The target is the molybdate transport system regulatory protein from Alphaproteobacteria, possibly a single domain of it.

Target sequence: MANSKTAAAPHSAAPSPARGVTRLTHNPAGPAGRLTIRVDLGSQGALGPGKVRLMELIAETGSISAAGRAMEMSYRRAWLLIDSLNRAFRTPVVATQHGGSRGGGAVLTPLGQDLVARYRRLERNAHKAVADDLDAFAEALAAD

Starting nanobody, numbered sequentially along the chain: EVQLVESGGGLVQAGGSLRLSCVASGITVRISDLAWYRQPPGNERDWVATIFEDDTEYADSVKGRFTVSRDNAKNTLYLQMNSLEPEDTATYYCWDFEDEIWGQGTLVTVSS

Backbone model:
Amino acid sequence: MANSKTAAAPHSAAPSPARGVTRLTHNPAGPAGRLTIRVDLGSQGALGPGKVRLMELIAETGSISAAGRAMEMSYRRAWLLIDSLNRAFRTPVVATQHGGSRGGGAVLTPLGQDLVARYRRLERNAHKAVADDLDAFAEALAAD
Amino acid sequence: EVQLVESGGGLVQAGGSLRLSCVASGITVRISDLAWYRQPPGNERDWVATIFEDDTEYADSVKGRFTVSRDNAKNTLYLQMNSLEPEDTATYYCWDFEDEIWGQGTLVTVSS
């Protein structure tokens, strides 16, 4: 009732690790598995695939509500994650626009855009640097 | 580095209670977006509850019966399950949103 988005949160039918997890990174799992990168921010938490994907969806949709729905999370949870991001850095990474929370207007700030771009670049570079090692891991995996 | 370890599962009669624990390392539970999921035998994982910044959310099927909480000093997430029903039988997992990490799970069997 009060949390109208809760029923749409990750209920369900297919919150299998493969679906939810692979959606959060641009670095899809190969046979060797998937490289997941966390940038530890100490007392401010971390910057990893979860919040980075949320920021990307806000940029793509212009809306916290729509970004939350795309990640199967309530509006309230998406808003709290955005609020925590804005508190973690010296300046906001997401700005709300006219239309308020009801209209859901939101954009990445220049800092937010820079963070997403740098995170995805480091993810790509890390994967490229260790691709042969990941292939070797895949060769060593049990068949199942 | 990031690890979640669930415990507290077992066999319990319908109407009974259990408390599950998820001990975390490599992350700080107080500031993390964490959730419980469950996977009934032969079925897909279903969301149960989420806690982030003292805000809690629950699936309709468990509201009023289950409570998620945490102990920041022990870096541990809890799921208190009361009034258990046979349909609550499942393997219960804790999940870290930011790092996409699951625990290995703990089995809860509710007998009628």
């Amino acid at each position: 009732m009060a949390n109208s988005k809760t029923a749409a949160a990750p209920h369900s039918a297919a919150p299998s690790p493969a679906r939810g997890v692979t959606r959060l990174t641009h670095n899809p799992a190969g046979p060797a598995g998937r490289l997941t990168i966390r940038v530890d921010l100490g007392s401010q938490g971390a910057l990893g695939p979860g919040k980075v994907r949320l920021m990307e969806l806000i940029a793509e949709t212009g809306s916290i509500s729509a970004a939350g729905r795309a990640m199967e999370m309530s509006y309230r949870r998406a808003w709290l994650l955005i609020d925590s991001l804005n508190r973690a850095f010296r300046t906001p990474v997401v700005a709300t626009q006219h239309g308020g929370s009801r209209g859901g207007g939101a954009v990445l700030t220049p800092l937010g855009q820079d963070l997403v771009a740098r995170y995805r670049r480091l993810e790509r570079n890390a994967h490229k640097a260790v691709a042969d090692d990941l292939d070797a891991f895949a060769e060593a995996l049990a068949a199942d | 580095e990031v690890q979640l370890v669930e415990s507290g599962g077992g066999l319990v009669q319908a109407g009974g209670s259990l408390r599950l624990s998820c001990v975390a390392s490599g992350i700080t539970v107080r500031i993390s977006d964490l959730a419980w999921y469950r996977q009934p035998p032969g079925n897909e994982r279903d969301w149960v509850a989420t806690i982030f910044e003292d805000d809690t959310e629950y699936a309709d099927s468990v509201k009023g019966r289950f409570t998620v909480s945490r102990d920041n000093a022990k870096n541990t997430l809890y799921l208190q399950m009361n009034s258990l029903e046979p349909e609550d039988t499942a393997t219960y997992y804790c999940w870290d949103f930011e790092d996409e990490i699951w625990g290995q799970g703990t089995l809860v069997t509710v007998s009628s």

All structures and shifts in binding described here are computational predictions, not experimental observations.

The first variant made the change F97->W in the binder's CDR3, where phenylalanine lay against the target's G50, M71, M73 and L81. Predicted binding was greatly reduced, and the starting design remained the reference. No reliable pose emerged, perhaps because the indole was too large for this hydrophobic patch.

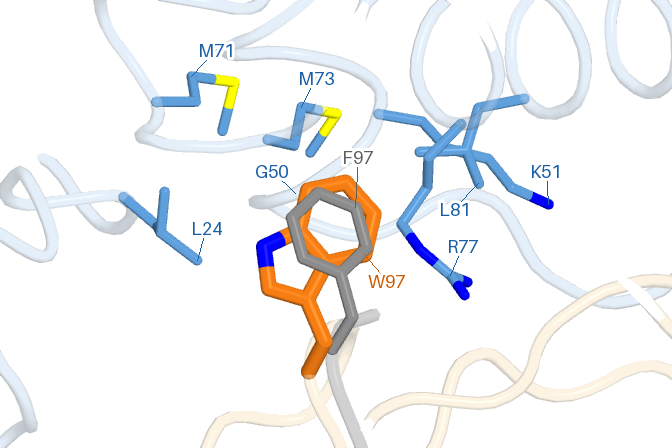
F97->W near target G50, M71, M73 and L81, with the old side chain gray, the new one orange and target residues blue. Here and below, any dashes link polar atoms that lie close in one sampled model; the text follows the consensus of the predictions, so the two can differ.

Next came E98->V. The binder's glutamate had nestled against the target's G48, G50 and K51, hydrogen bonding to their backbone and forming a salt bridge with K51. Computed binding went down sharply, and the complex could not be modelled with confidence. Valine has no side-chain charge or hydrogen-bond acceptor, so it probably could not replace this polar anchor.

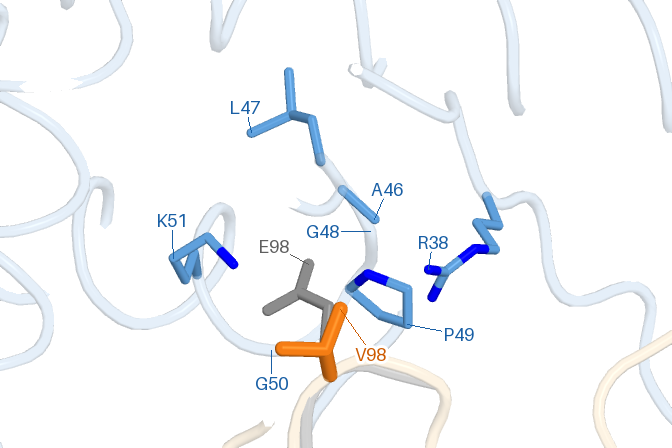
E98->V, overlaid on the reference pose, near target G48, G50 and K51.

F97->K put lysine in place of the ring that touched the target's methionines and L81. Predicted binding was heavily reduced, leaving no trustworthy pose. A positive charge was presumably a poor match for a greasy patch flanked by the target's K51 and R77.

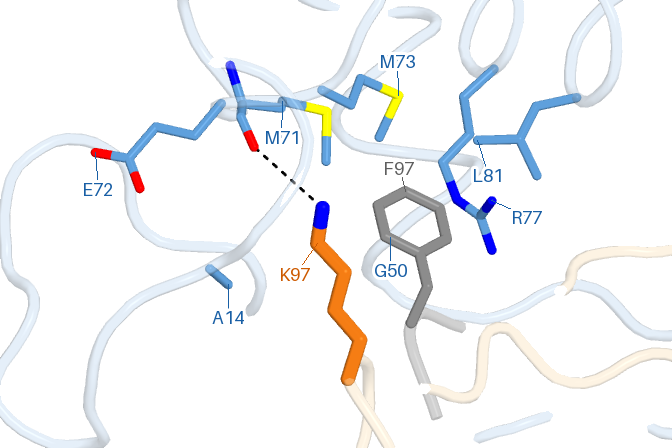
F97->K near target M71, M73, R77 and L81.

F97->Y added a hydroxyl to the same ring, at the same patch. Computed binding went far down, and the placement of the binder became uncertain. The site may have lacked room or a polar partner for even this small addition.

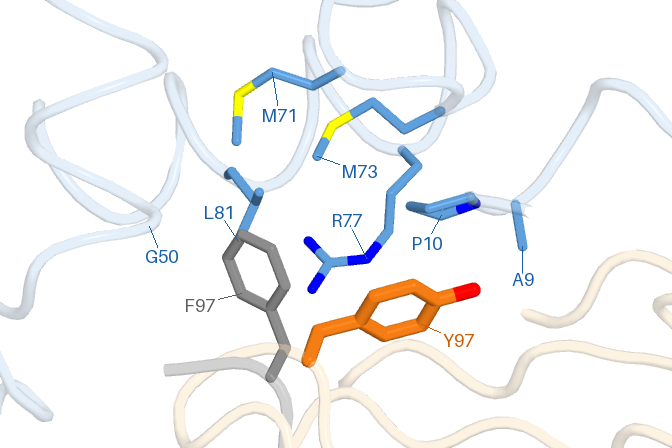
F97->Y near target G50, M71, M73 and L81.

D99->P altered a CDR3 aspartate that rested on the target's R38 and formed a salt bridge with it. The result was a large reduction in predicted binding, with no dependable pose. Proline both removes the charge and restricts the backbone, and either could have been responsible.

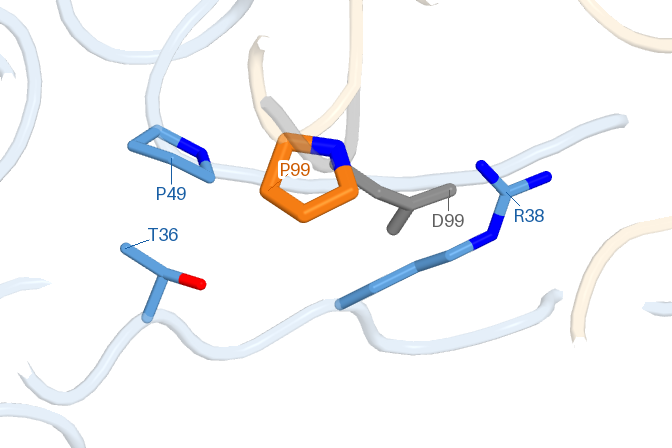
D99->P near target T36, R38 and P49.

D99->N kept the approximate shape of the residue paired with the target's R38 but made it neutral. Computed binding went down steeply, and no convincing complex was found. Since asparagine imposes none of proline's constraints, this suggested that the charge itself mattered.

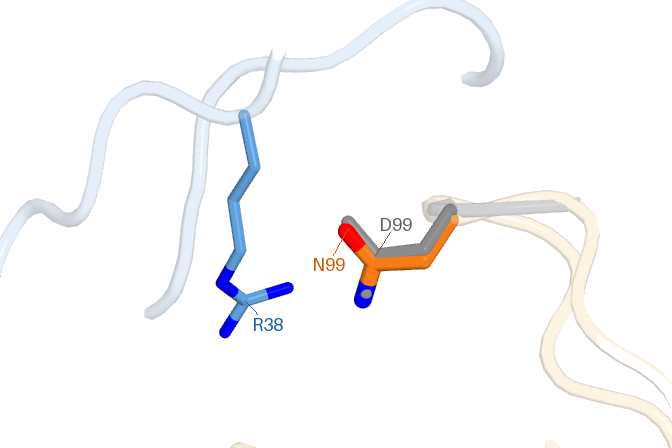
D99->N, overlaid on the reference pose, beside target R38.

E100->W replaced a CDR3 glutamate that touched the target's L24 and P49 without forming a salt bridge. Predicted binding was improved, and this variant became the reference. In a shifted pose, tryptophan met the target's P28, P49 and G50. The binder's F97 gained contact with target K51 and its E98 with target L47, while its I31 left target G45. The benefit could have come from the new packing or from removing an unpaired charge beside nonpolar residues.

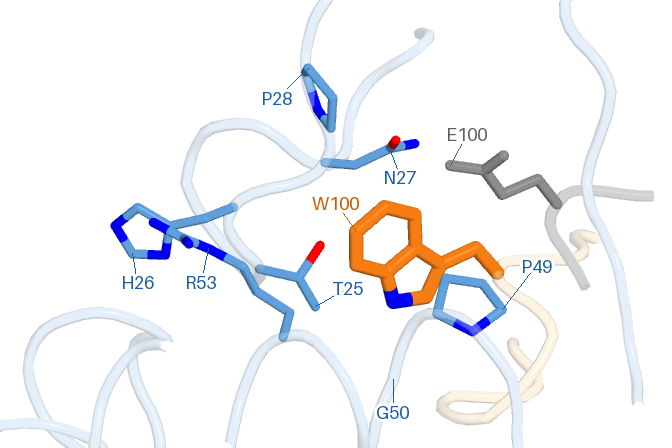
E100->W near target T25, P28, P49, G50 and R53.

On that background, T50->N changed a CDR2 threonine lying against the target's R77. Computed binding went up, so N50 joined W100 in the reference. The pose moved, but asparagine touched the same arginine, and the contacts did not explain the gain.

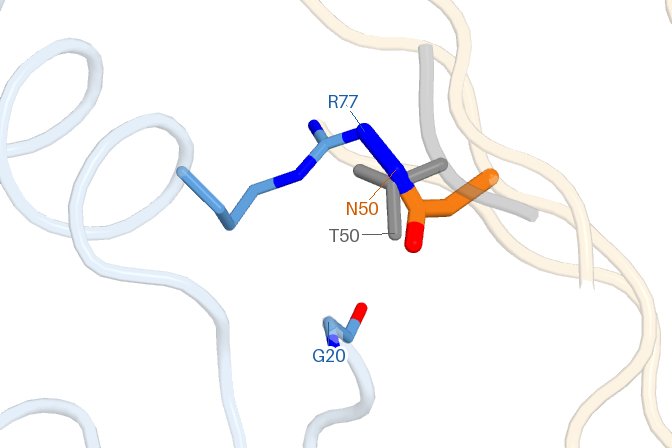
T50->N beside target G20 and R77.

D55->L exchanged a CDR2 aspartate that touched the target's R76 and L80 and formed a salt bridge with R76. Predicted binding was improved, and L55 was carried into the reference. Leucine gave up the bridge but lay against R76, R77 and L80. As the pose adjusted, the binder's E53 reached target L80 and moved away from the like charge of target D83. Arginine has a hydrocarbon stem as well as a charged tip, and packing against those stems, together with less repulsion, probably outweighed the lost ion pair.

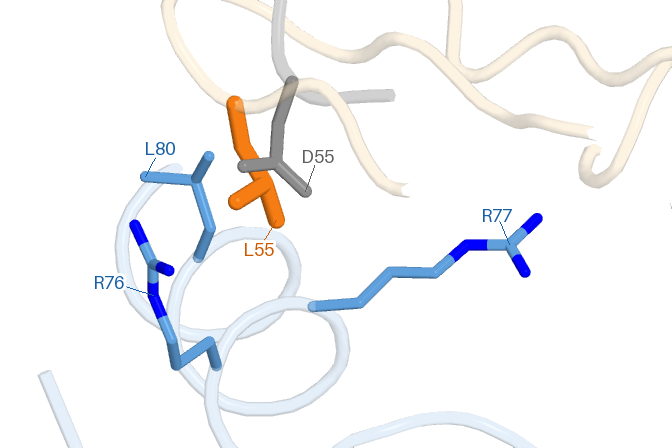
D55->L near target R76, R77 and L80.

W100->N shrank the binder's tryptophan, which by then lay against the target's T25, P49, G50 and R53. Predicted binding was essentially unchanged, and the reference kept W100. Asparagine only grazed target L24. In the altered pose, the binder's W47 found target P10 and its E98 lost target L47. The large ring seemed dispensable, hinting that the earlier gain owed more to removing glutamate.

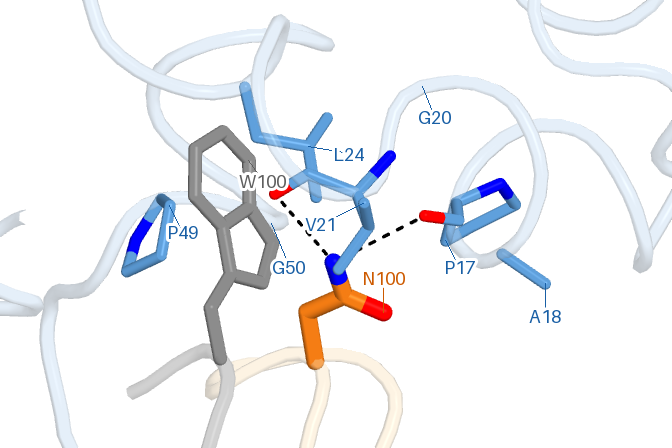
W100->N near target L24, P49 and G50.

F52->V cut back a CDR2 ring that covered L80, L81 and S84 on a target helix. Computed binding went down, and F52 stayed. Valine made only faint contact with R77, L80 and L81, and the binder's E53 slipped off target L80. Although hydrophobic, valine was probably too short to cover this surface.

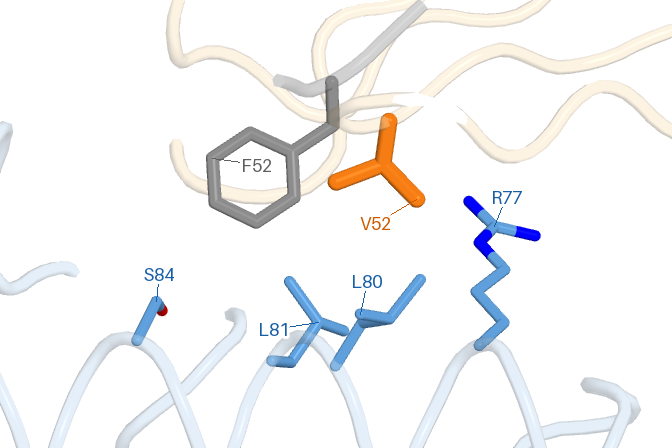
F52->V near target R77, L80, L81 and S84.

A35->V enlarged a CDR1 alanine that just brushed the target's R77. It left predicted binding about the same and was not kept. Despite a shift in pose, valine reached R77 no better, consistent with a peripheral position.

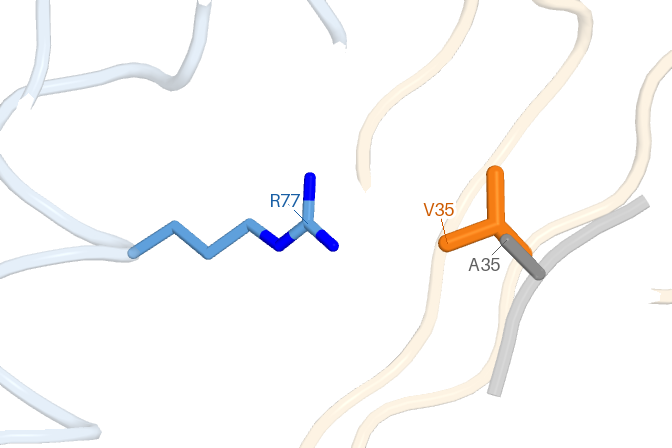
A35->V beside target R77.

F97->Y was then tried on the reference carrying N50, L55 and W100, where the ring touched the target's G50, K51, M71, M73 and L81. Predicted binding was greatly reduced, and no reliable pose was obtained. The gains elsewhere had apparently not made the hydroxyl any easier to accommodate.

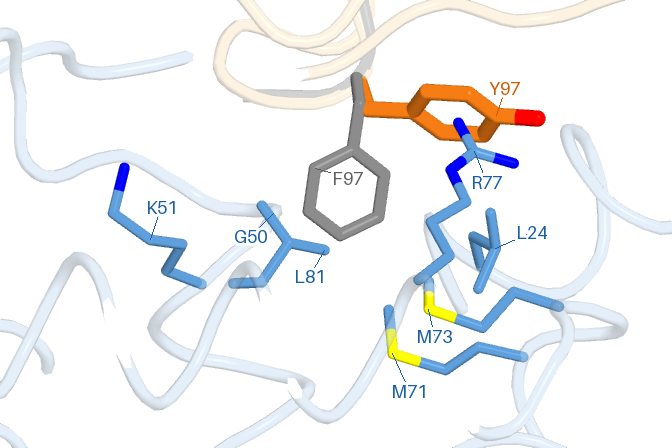
F97->Y, overlaid on the reference pose, near target G50, K51, M71, M73 and L81.

W100->R substituted a long, positive side chain for the ring on the target's T25, P49, G50 and R53. Computed binding was roughly level with the reference, which stood. The pose shifted, and arginine retained only P49. With tryptophan, asparagine and arginine performing alike, the absence of negative charge looked like the best explanation at this position.

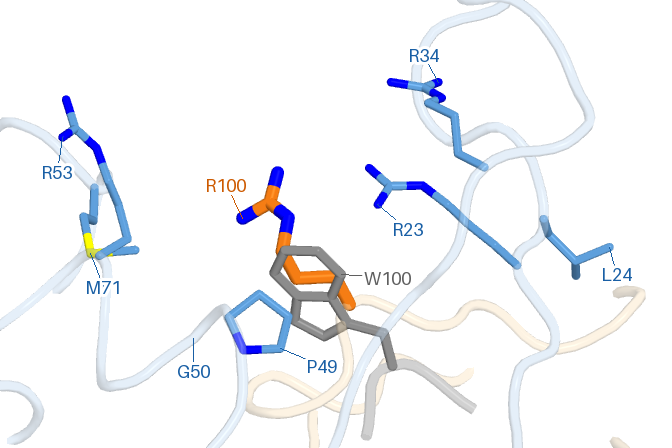
W100->R near target L24, P49, G50 and R53.

D96->G removed a CDR3 side chain in marginal contact with the target's R38. Predicted binding was effectively unchanged, so the reference retained D96. The pose moved, and glycine made no persistent contact with the target. Unlike the binder's D99, this aspartate had formed no salt bridge with R38, which may explain why it was expendable.

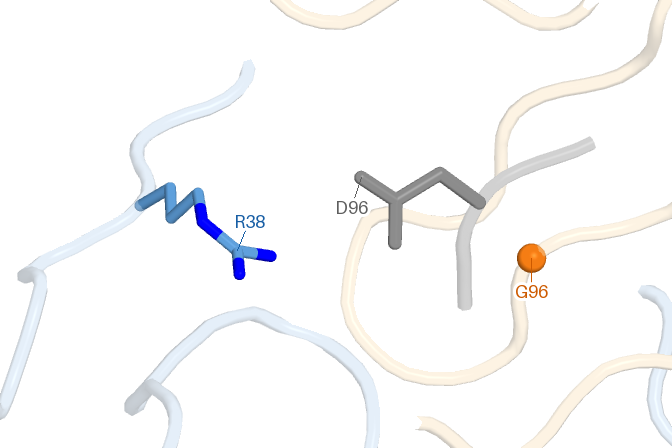
D96->G beside target R38.

F97->L put a smaller, aliphatic side chain in place of the ring on the target's G50, K51, M71, M73 and L81. Computed binding went down by a wide margin. Leucine held on to G50 and L81 but lost K51 and both methionines. In the shifted pose, the binder's E98 left target A46 and L47 and traded its backbone-to-backbone hydrogen bond with G50 for a different bond to that backbone. A new salt bridge from binder D96 to target R38 did not compensate. Hydrophobicity alone seemed insufficient: phenylalanine's shape probably both filled the site and positioned its neighbor.

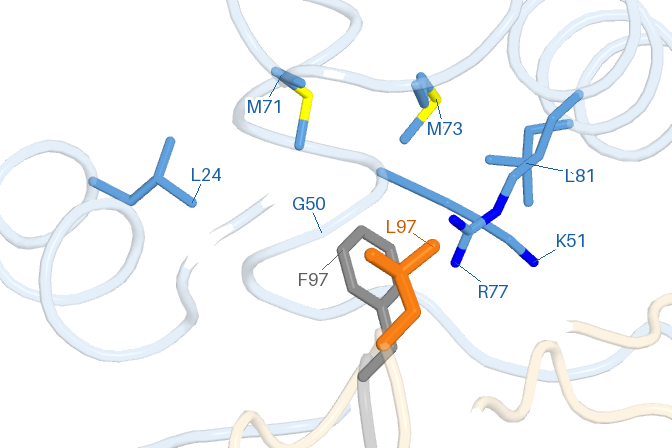
F97->L near target G50, K51, M71, M73 and L81.

D99->P was also tested on this reference, where the aspartate still formed its salt bridge with the target's R38. Predicted binding was sharply reduced, and the change was discarded. This time a pose emerged, with proline against target T36 and P49 and no longer on R38. The binder's E98 lost target A46 and L47 and rearranged its hydrogen bonding to G50. Together with the asparagine variant, this pointed to the missing charge, with loop distortion as a possible added cost.

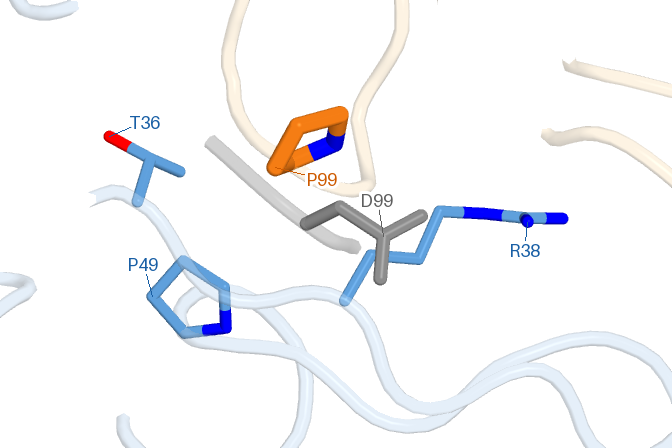
D99->P near target T36, R38 and P49.

The best design overall carried T50->N/D55->L/E100->W. Its predicted binding was greatly improved over the start, and its interface was modelled with confidence.

Final sequence: EVQLVESGGGLVQAGGSLRLSCVASGITVRISDLAWYRQPPGNERDWVANIFEDLTEYADSVKGRFTVSRDNAKNTLYLQMNSLEPEDTATYYCWDFEDWIWGQGTLVTVSS

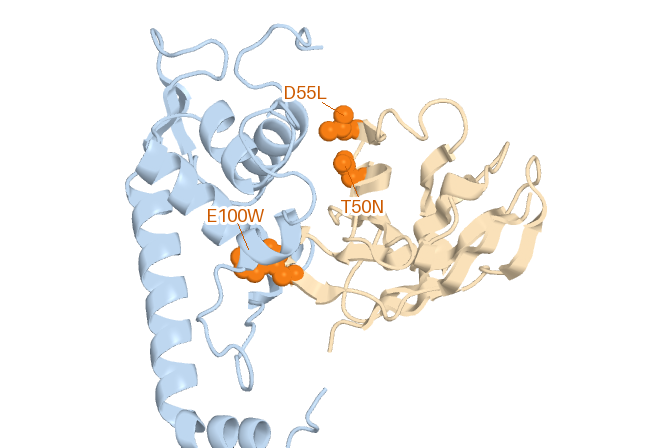
The final complex, with the target pale blue, the binder pale orange and the side chains that differ from the start as orange spheres.

For this target, the predictions favored a precisely fitted CDR3 core. Binder position 97 needed phenylalanine against the target's M71, M73 and L81, as larger, smaller, hydroxylated and charged replacements all fared badly. Glutamate at 98 engaged the target's K51 and nearby backbone, and aspartate at 99 paired with target R38. Replacing either acid with a neutral residue was best avoided.

In CDR2, the predictions favored nonpolar coverage of the target helix bearing R76, R77, L80 and L81, with phenylalanine rather than valine at binder position 52 and leucine rather than aspartate at 55. Asparagine was preferred to threonine at 50. Position 100 accepted varied side chains, with glutamate the one to avoid, while 35 and 96 tolerated the changes tried. The binder's D33 and E53 formed modelled salt bridges with target R77 and R87, respectively, but were never varied. Although the target's surface was rich in arginine and lysine, acidic residues were favored only at particular sites, and elsewhere a hydrophobic side chain could do better.